# Mutations at the interface of an antibody Fv with a gammaproteobacterial integrase

The target was an integrase from Gammaproteobacteria, or possibly one domain of it. The site was mostly helical and lay largely near the N-terminus of the sequence.

Target sequence: MKPLLLEIHRITNGYARKGGKDNRAQQQRRMLAFGEFCIAQGAHSLGQVGGKHVIRYYRSEPMAELSDRTREAHYYALKQLWKLAEKQGCPPKPFTAERRQLPKQNR

Starting Fv: VH: EVQLVESGAEVVKPGASVKMSCKASGYTFTDHIIHWIKQTPGQGLEWIGAIIPKYGITSYTQKFKVKATLTSDKSSSTAYMQLSSLTSEDSAVYFCARDGDTDSWAMAYWGQGTSVTVSS VL: DIVMTQSPASLTVSLGQRATISCRASKSVRKFNNHFLHWYQQRPGQPPKLLIYLASNLASGVPARFNGSGSGTDFTLNIHPVEEEDAATYYCQHSVYSPLTFGSGTKLEIK

Co-folded model of the target and the binder:
């Protein structure tokens, strides 16, 4: 049962369909991957999703092992999700979250 | 023209399973959610759940999450619903439906319905 | 889950008069500036047909004598003037979040 993923798809589908290339569809996949993570954190609607979820997402095992460029691509997808969901501001940046709260990686 | 054509009526015994189909045409199948709705005689309409064909993502009303399984086949533009462990309470007409272009989840297009009769 | 309560369960209206059907949601169906409340018409032996989406927008091909209004939890479908082909059962439905739910229906008869 994944009502958050239906909600993300509802608000992003018009955007993802109108892209001239796979870039917007790839962004939608990243938004849905974030949505799966938020479900595991107990969120069932976009109203329950916030900056804390983004920070925890960047700390998650799969995300922590990605290159900086790939994590940045996720950030831009989440920025677009914030815009489409009419949330205020922008999601936290991965570098800002790493500087404040993430443990050291990549040794 | 958008069309949803459902499979034919089923008469089945209690305890059996049934799998019905909803063949979509007239649009890009992966662009829209397919919803499934149950209508009992003299009763209202119940939303069973939906599938996002592009990703195979499903969500169900709690009552149906064990009863119903939604799948789809992108290559044939067909959505499926399987009902398991049938009882007389599952006797109903089952509709597939697609939203309109606004993503409001107002159901602008409906299949003709699949009648399921569970009879001993 | 949001419970959708329709009233009346049935009504009989003279040709050319006004039919008024109410739908009340147990919780607000408003999200941002939209009310995720829709109306359907179902004639016997047919699937439902979308009449009104997002509370007040006419679906394609629906005549202007159908009018949807309301906000938050309280919504109304008006049919004026009523014509013979309007004899059917009418359902409201919300889609503000999952699960989607329908009203119990209102049967309209024309005398």
């Amino acid at each position: 049962m994944k009502p958050l993923l239906l909600e993300i798809h509802r608000i992003t589908n018009g955007y993802a369909r109108k892209g001239g290339k796979d870039n917007r569809a790839q962004q939608q996949r990243r938004m849905l991957a974030f949505g799966e993570f938020c479900i595991a954190q107990g969120a069932h609607s976009l109203g329950q999703v916030g900056g804390k979820h983004v920070i925890r997402y960047y700390r998650s095992e799969p995300m922590a092992e990605l290159s900086d460029r790939t994590r940045e691509a996720h950030y831009y997808a989440l920025k677009q999700l914030w815009k489409l969901a009419e949330k205020q501001g922008c999601p936290p940046k991965p570098f800002t979250a790493e500087r404040r709260q993430l443990p050291k990686q990549n040794r | 023209e958008v069309q949803l054509v459902e499979s034919g009526a089923e008469v089945v015994k209690p305890g059996a399973s049934v799998k019905m189909s909803c063949k979509a045409s007239g649009y890009t199948f992966t662009d829209h959610i397919i919803h499934w709705i149950k209508q009992t005689p003299g009763q209202g309409l119940e939303w069973i759940g939906a599938i996002i064909p592009k990703y195979g993502i499903t969500s169900y009303t709690q009552k149906f999450k064990v009863k119903a399984t939604l799948t789809s086949d992108k290559s044939s533009s067909t959505a499926y619903m399987q009902l398991s462990s049938l009882t007389s309470e599952d006797s109903a007409v089952y509709f597939c439906a697609r939203d309109g272009d606004t993503d409001s989840w107002a159901m602008a297009y409906w299949g003709q319905g699949t009648s399921v009769t569970v009879s001993s | 889950d949001i419970v959708m309560t329709q009233s009346p369960a049935s009504l009989t209206v003279s040709l050319g008069q006004r039919a008024t059907i109410s739908c009340r949601a147990s919780k607000s169906v408003r999200k941002f500036n939209n009310h995720f409340l829709h109306w359907y018409q179902q004639r016997p032996g047919q699937p439902p047909k979308l009449l009104i989406y997002l509370a007040s927008n006419l679906a394609s091909g629906v005549p202007a004598r159908f009018n949807g209004s309301g906000s938050g939890t309280d919504f109304t479908l008006n049919i004026h003037p009523v014509e013979e082909e309007d004899a059917a059962t009418y359902y409201c439905q919300h889609s503000v979040y999952s699960p989607l739910t329908f009203g119990s229906g209102t049967k309209l008869e024309i005398k």

All structures and binding effects described here were computed, and none was measured. Binder residues are marked VH or VL, and unmarked residues belong to the target. Numbering is sequential along each chain. Each design was made from, and compared with, the best so far, called the working design.

## The VL edge and the VH hydrophobic patch

The first design carried VL Phe32→Leu/Asn33→Lys/Ser98→Val. The phenylalanine had rested on Glu86, the asparagine had no stable partner, and the serine had grazed Pro3. Predicted affinity rose, and this became the working design. VL Leu32 kept the Glu86 contact, VL Lys33 stayed free, and VL Val98 packed against Pro3, while VH Asp101 gained a backbone hydrogen bond to Arg17. Valine plausibly suited the nonpolar proline ring, although its contribution was not isolated.

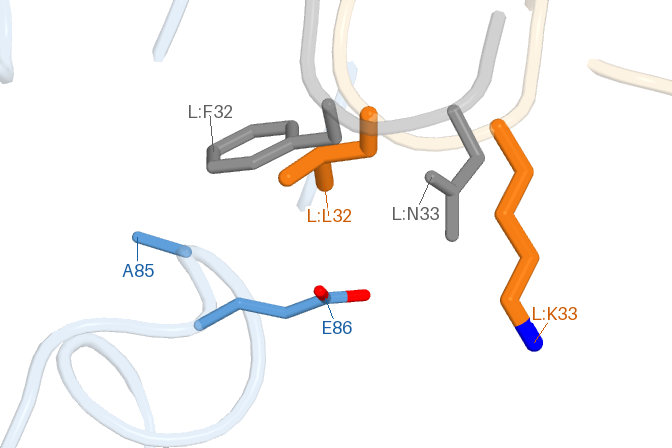
VL Phe32→Leu/Asn33→Lys near Ala85 and Glu86, with old side chains gray, new ones orange and target residues blue. Throughout, dashed lines are the polar contacts of just the one model drawn; some don't hold up in repeat predictions, and the text doesn't count them.

VH Ile57→Trp replaced a CDR-H2 side chain lying against Leu5 and Leu32. A large impairment was predicted. No reliable pose emerged, perhaps because the indole was too bulky to fit beside these leucines.

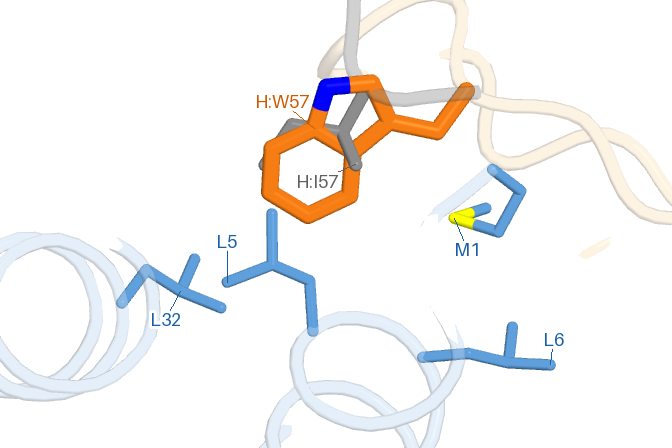
VH Ile57→Trp with Met1, Leu5, Leu6 and Leu32.

VH Trp105→Gly was evaluated with VL Leu32→Arg/Val96→Ile. The tryptophan had covered Leu6 and Arg10, the leucine had met Glu86, and the valine had made a backbone hydrogen bond to Arg10. The modelled binder was far looser than the working design. VL Arg32 formed a salt bridge with Glu86, but VH Gly105 and VL Ile96 hardly reached Arg10. The new charge pair apparently could not offset the losses there.

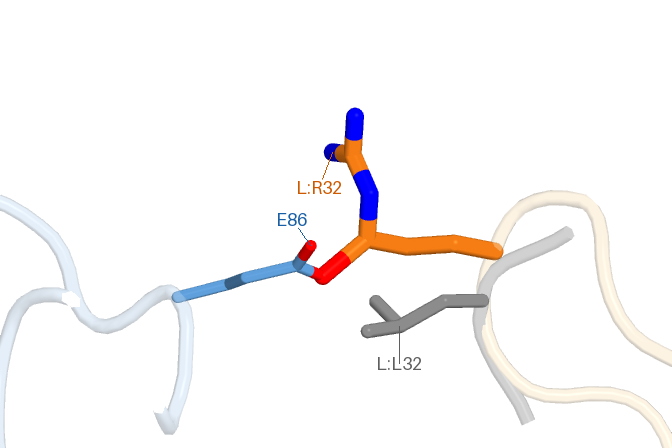
VL Leu32→Arg beside Glu86.

VH Ile52→Leu was assessed at a CDR-H2 position touching Leu6 and His9. It was predicted to underperform the working design by a wide margin. The leucine retained only His9, and nearby VH Ile57 lost Leu32. Since the two side chains are isomers, branching probably mattered more than hydrophobicity.

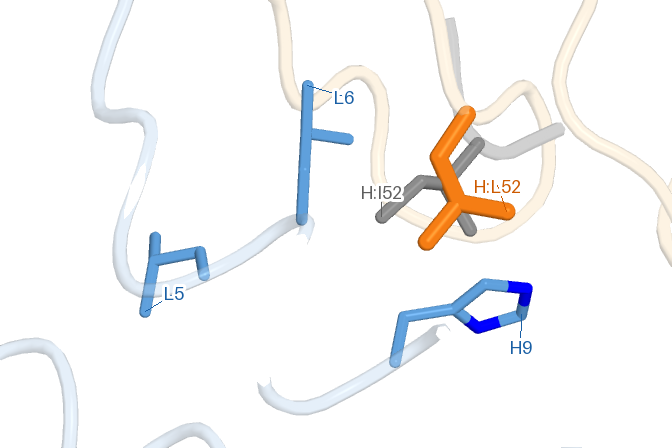
VH Ile52→Leu with Leu5, Leu6 and His9.

VH Ile57→Val/Trp105→Val and VL Val96→Trp altered residues that had contacted, respectively, Leu5 and Leu32, Leu6 and Arg10, and Arg10. Computed affinity fell sharply, and the complex could not be placed with confidence. Shrinking two packing residues while enlarging a third position may have spoiled the fit.

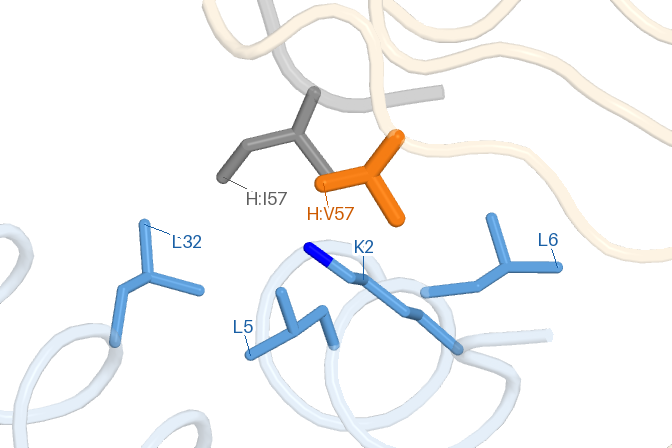
VH Ile57→Val with Lys2, Leu5, Leu6 and Leu32.

VH Trp105→Asp changed only the CDR-H3 residue spanning Leu6 and Arg10. The expected effect was a severe impairment, with no dependable pose. Although aspartate can pair with arginine, it presumably could not replace a broad ring lying on both the leucine and the arginine.

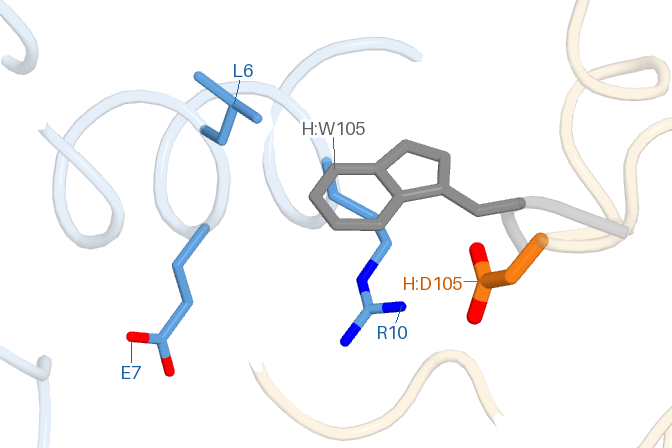
VH Trp105→Asp, laid onto the earlier design's pose, with Leu6, Glu7 and Arg10.

## The loops along Glu7 to Arg17

VH His32→Leu exchanged a CDR-H1 residue that had only brushed Arg17. The result was a tighter binder in the prediction and became the working design. The leucine made only marginal contact with Asn13 and Arg17, so the contacts did not explain the gain.

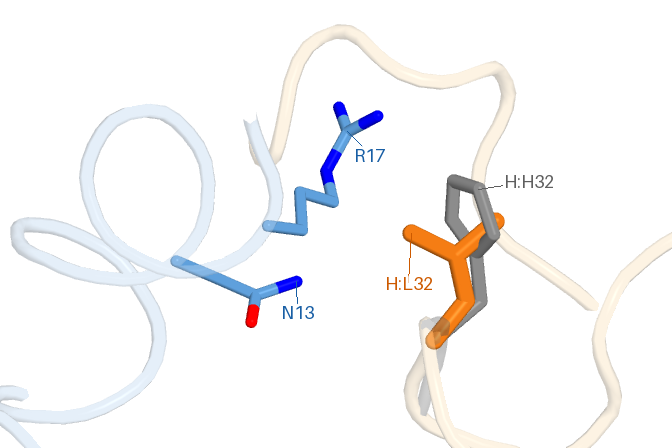
VH His32→Leu near Asn13 and Arg17.

VH Ser104→Asp was assessed with VL Arg30→Tyr/Lys31→Tyr. The serine had skimmed Arg10, the arginine had no lasting contact, and the lysine had formed a salt bridge with Glu7 close to the like-charged Arg10. In predicted binding this design matched the working design, and it was not kept. VL Tyr31 hydrogen-bonded to Glu7 and lay against Arg10, while the other two positions gained nothing. Relief of repulsion may have balanced the lost salt bridge.

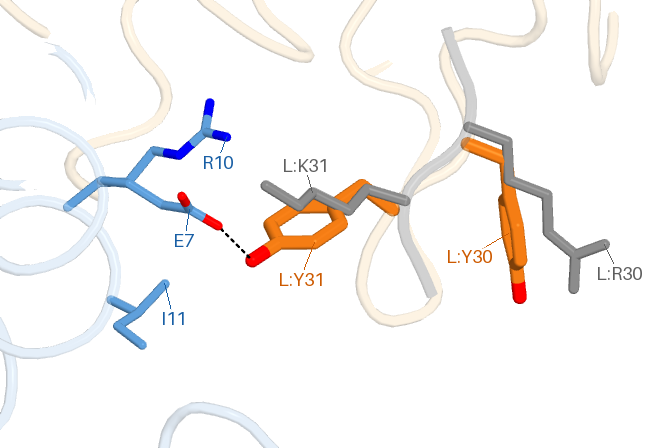
VL Arg30→Tyr/Lys31→Tyr with Glu7, Arg10 and Ile11.

Next came VH Ile33→Thr with VL Arg30→Tyr/His35→Asn. Only the isoleucine had held a steady contact, with Leu6. Modelled affinity dropped steeply. The threonine left Leu6 and scarcely touched His9, and both VL positions remained unengaged. Lost nonpolar packing was a likely cause, though indirect VL effects were not excluded.

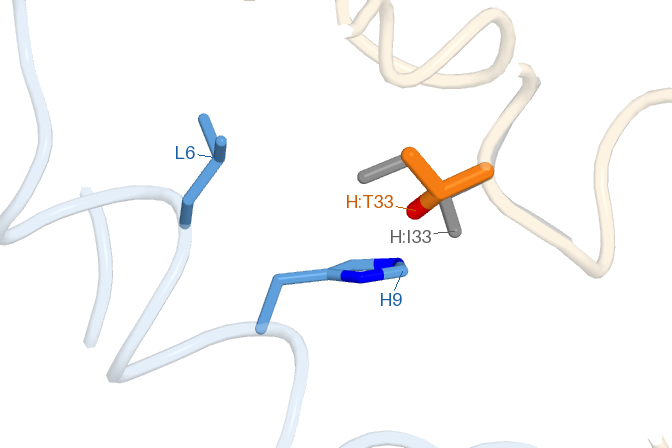
VH Ile33→Thr with Leu6 and His9.

VH Asp101→Gly/Thr102→Ile was combined with VL Ser95→Pro. The aspartate and serine had made backbone hydrogen bonds to Arg17 and Arg10, respectively, and the threonine had been free. The prediction was a major impairment. The proline kept its bond and the isoleucine reached Gly14, but the glycine lost Arg17, as did VH Asp103. A rearranged CDR-H3 may have cost more than a new salt bridge between VH Asp31 and Arg17 returned.

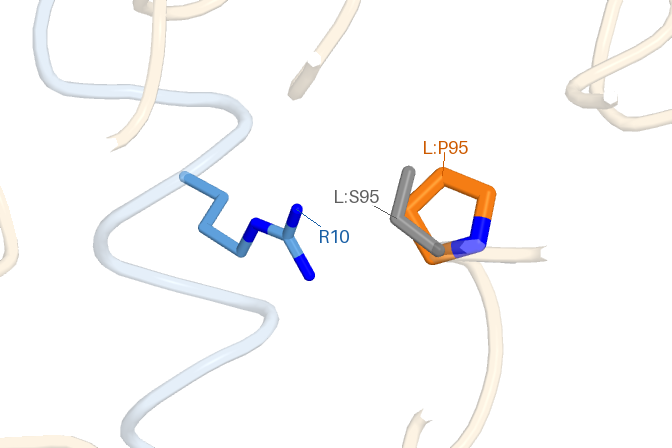
VL Ser95→Pro beside Arg10.

## The surfaces around Leu6, Arg10 and Leu32

VH Tyr55→Ser/Ser59→Val was evaluated with VL Phe36→Leu. The tyrosine had hydrogen-bonded to Gln28 and lain across His9, Gln28, Arg29 and Leu32, while the serine had touched Leu6 and the phenylalanine Arg10. The binder was computed to be much looser, and its pose was uncertain. Removal of the tyrosine's wide footprint was a plausible but unisolated cause.

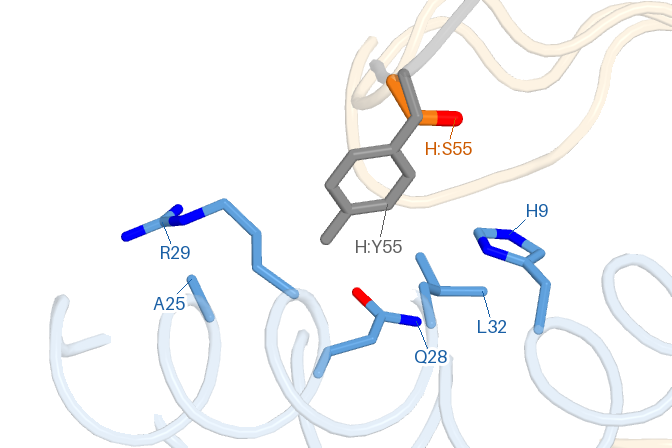
VH Tyr55→Ser with His9, Ala25, Gln28, Arg29 and Leu32.

In VH Thr58→Ala/Trp105→Phe with VL Leu32→Phe, the original threonine had grazed Lys2 and Leu6, the tryptophan had covered Leu6 and Arg10, and the leucine had met Glu86. Predicted binding fell far short of the working design. Both phenylalanines kept their predecessors' partners and the alanine still grazed Lys2, but VH Ile57 lost Leu32 and VH Asp103 lost Arg10. These modest changes only partly explained so large a decline.

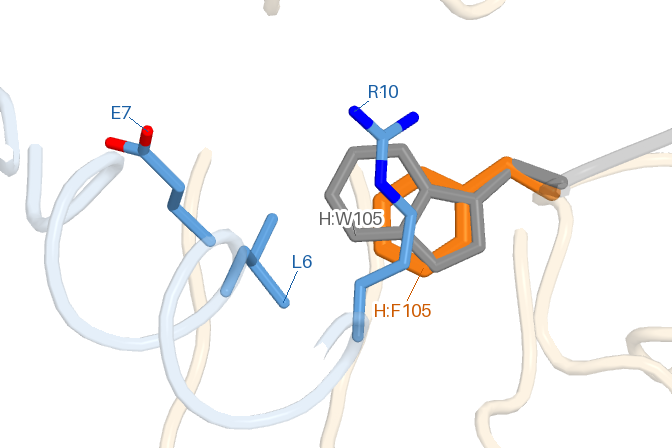
VH Trp105→Phe with Leu6, Glu7 and Arg10.

VH Ser59→Gly removed a small side chain resting on Leu6. Predicted affinity fell. The glycine hardly touched Leu6, and at Arg17 the salt bridge passed from VH Asp103 to VH Asp101, which lost its backbone bond. Reduced packing or added flexibility could have been responsible.

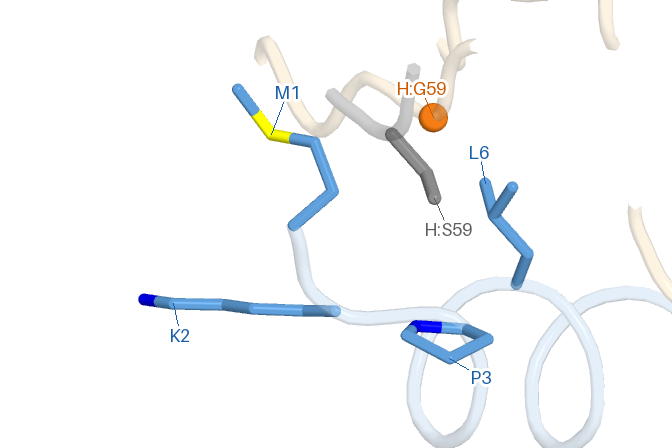
VH Ser59→Gly with Met1, Lys2, Pro3 and Leu6.

VH Ile34→Met accompanied VL Lys31→Tyr/Phe36→Leu. The isoleucine had no stable target contact, the lysine had paired with Glu7 near Arg10, and the phenylalanine had leaned on Arg10. An improvement was predicted, and all three mutations entered the working design. VL Tyr31 hydrogen-bonded to Glu7 and packed against Glu7, Arg10 and Ile11, whereas VL Leu36 only brushed Arg10 and VH Met34 stayed off the target. Replacing a repelled charge with a ring probably helped, but the same tyrosine had brought no net gain earlier, so the accompanying mutations seemed to matter.

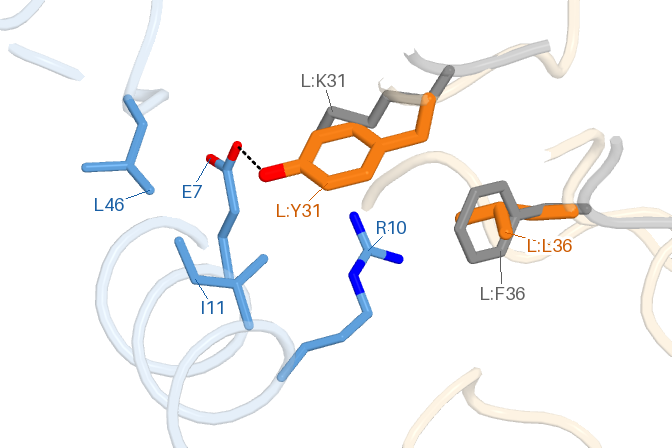
VL Lys31→Tyr/Phe36→Leu with Glu7, Arg10, Ile11 and Leu46.

## The Arg17 rim and the CDR-H2 face

VH Asp103→Asn neutralized a residue that had packed against and hydrogen-bonded to Asn13 and formed a salt bridge with Arg17. The modelled binder was about as tight as the working design, which was retained. Asparagine preserved the Asn13 contacts. Arg17 lost its bond to VH Asp101 but paired with VH Asp31, possibly in compensation.

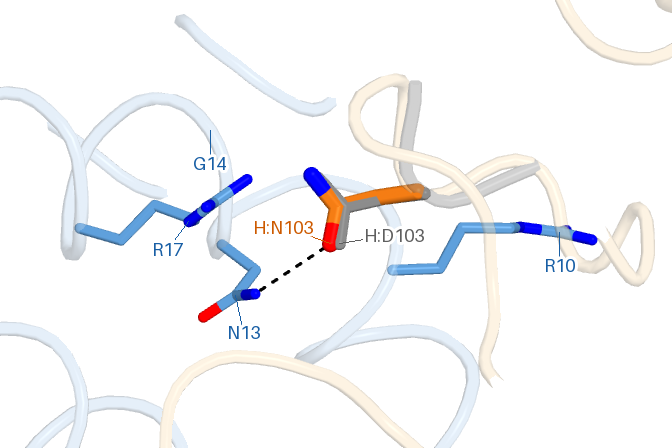
VH Asp103→Asn with Arg10, Asn13, Gly14 and Arg17.

VH Ile57→Pro/Asp103→Pro was assessed with VL Val98→Gly. The isoleucine had engaged Leu5 and Leu32, the aspartate Asn13 and Arg17, and the valine Pro3. The design was predicted to underperform greatly. VH Pro57 kept only Leu5, VH Pro103 disengaged, VL Gly98 scarcely reached Pro3, and VH Trp105 lost Leu6. Besides removing contacts, the prolines may have distorted their loops.

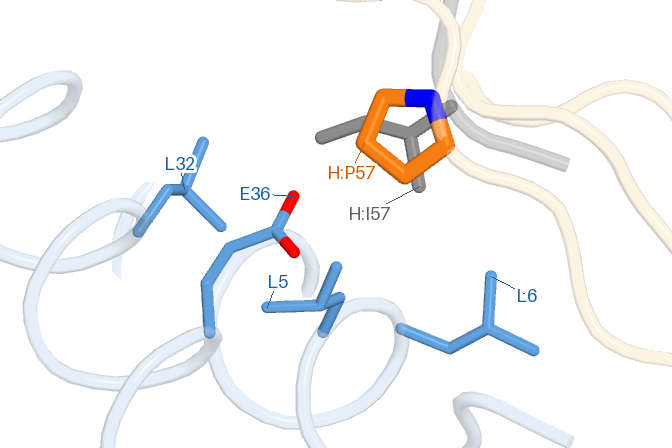
VH Ile57→Pro with Leu5, Leu6, Leu32 and Glu36.

VH Ile52→Thr/Tyr55→Leu and VL Val98→Leu replaced an isoleucine on Leu6 and His9, a tyrosine on Gln28, Arg29 and Leu32, and a valine on Pro3. Computed affinity declined steeply. VH Thr52 held only His9, VH Leu55 made glancing contacts without the Gln28 hydrogen bond, and VL Leu98 shifted to Leu6. VL Val96 also lost its bond to Arg10. The smaller CDR-H2 side chains probably covered the helices less well.

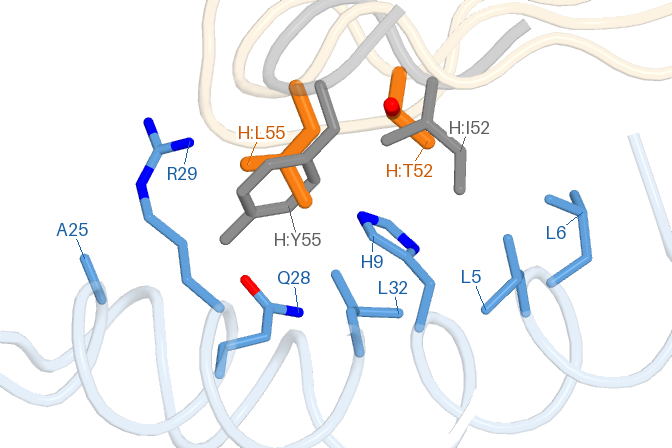
VH Ile52→Thr/Tyr55→Leu with Leu6, His9, Gln28, Arg29 and Leu32.

## The interface as a whole

The best design combined VH His32→Leu/Ile34→Met with VL Lys31→Tyr/Phe32→Leu/Asn33→Lys/Phe36→Leu/Ser98→Val. It was predicted to bind far better than the starting Fv, through a confidently modelled interface.

Final Fv: VH: EVQLVESGAEVVKPGASVKMSCKASGYTFTDLIMHWIKQTPGQGLEWIGAIIPKYGITSYTQKFKVKATLTSDKSSSTAYMQLSSLTSEDSAVYFCARDGDTDSWAMAYWGQGTSVTVSS VL: DIVMTQSPASLTVSLGQRATISCRASKSVRYLKNHLLHWYQQRPGQPPKLLIYLASNLASGVPARFNGSGSGTDFTLNIHPVEEEDAATYYCQHSVYVPLTFGSGTKLEIK

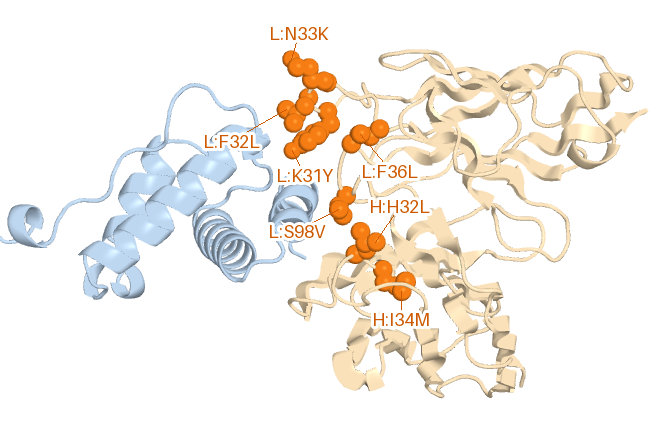
The final complex, with the target pale blue, the binder pale orange and side chains that differ from the start as orange spheres.

The predictions favored closely fitted nonpolar cover over Leu5, Leu6 and Leu32, supplied by isoleucines at VH 33, 52 and 57 and supported by VH Ser59. They also favored large aromatic residues, with VH Trp105 across Leu6 and Arg10 and VH Tyr55 bonded to Gln28. In combination with other mutations, they preferred tyrosine at VL 31 beside Glu7 and Arg10, and valine at VL 98 against Pro3. Leucine was preferred at VH 32 despite little contact.

Backbone hydrogen bonds from VL Ser95 and VL Val96 held Arg10, while VH Asp31, Asp101 and Asp103 met the polar rim at Asn13 and Arg17, where a neutral amide served about equally at VH 103. The predictions argued against altered branching at VH 52, a bulky ring at VH 57 and glycine at VH 59, and they disfavored every design that shrank VH Trp105 or VH Tyr55 or put glycine or proline into a contacting loop.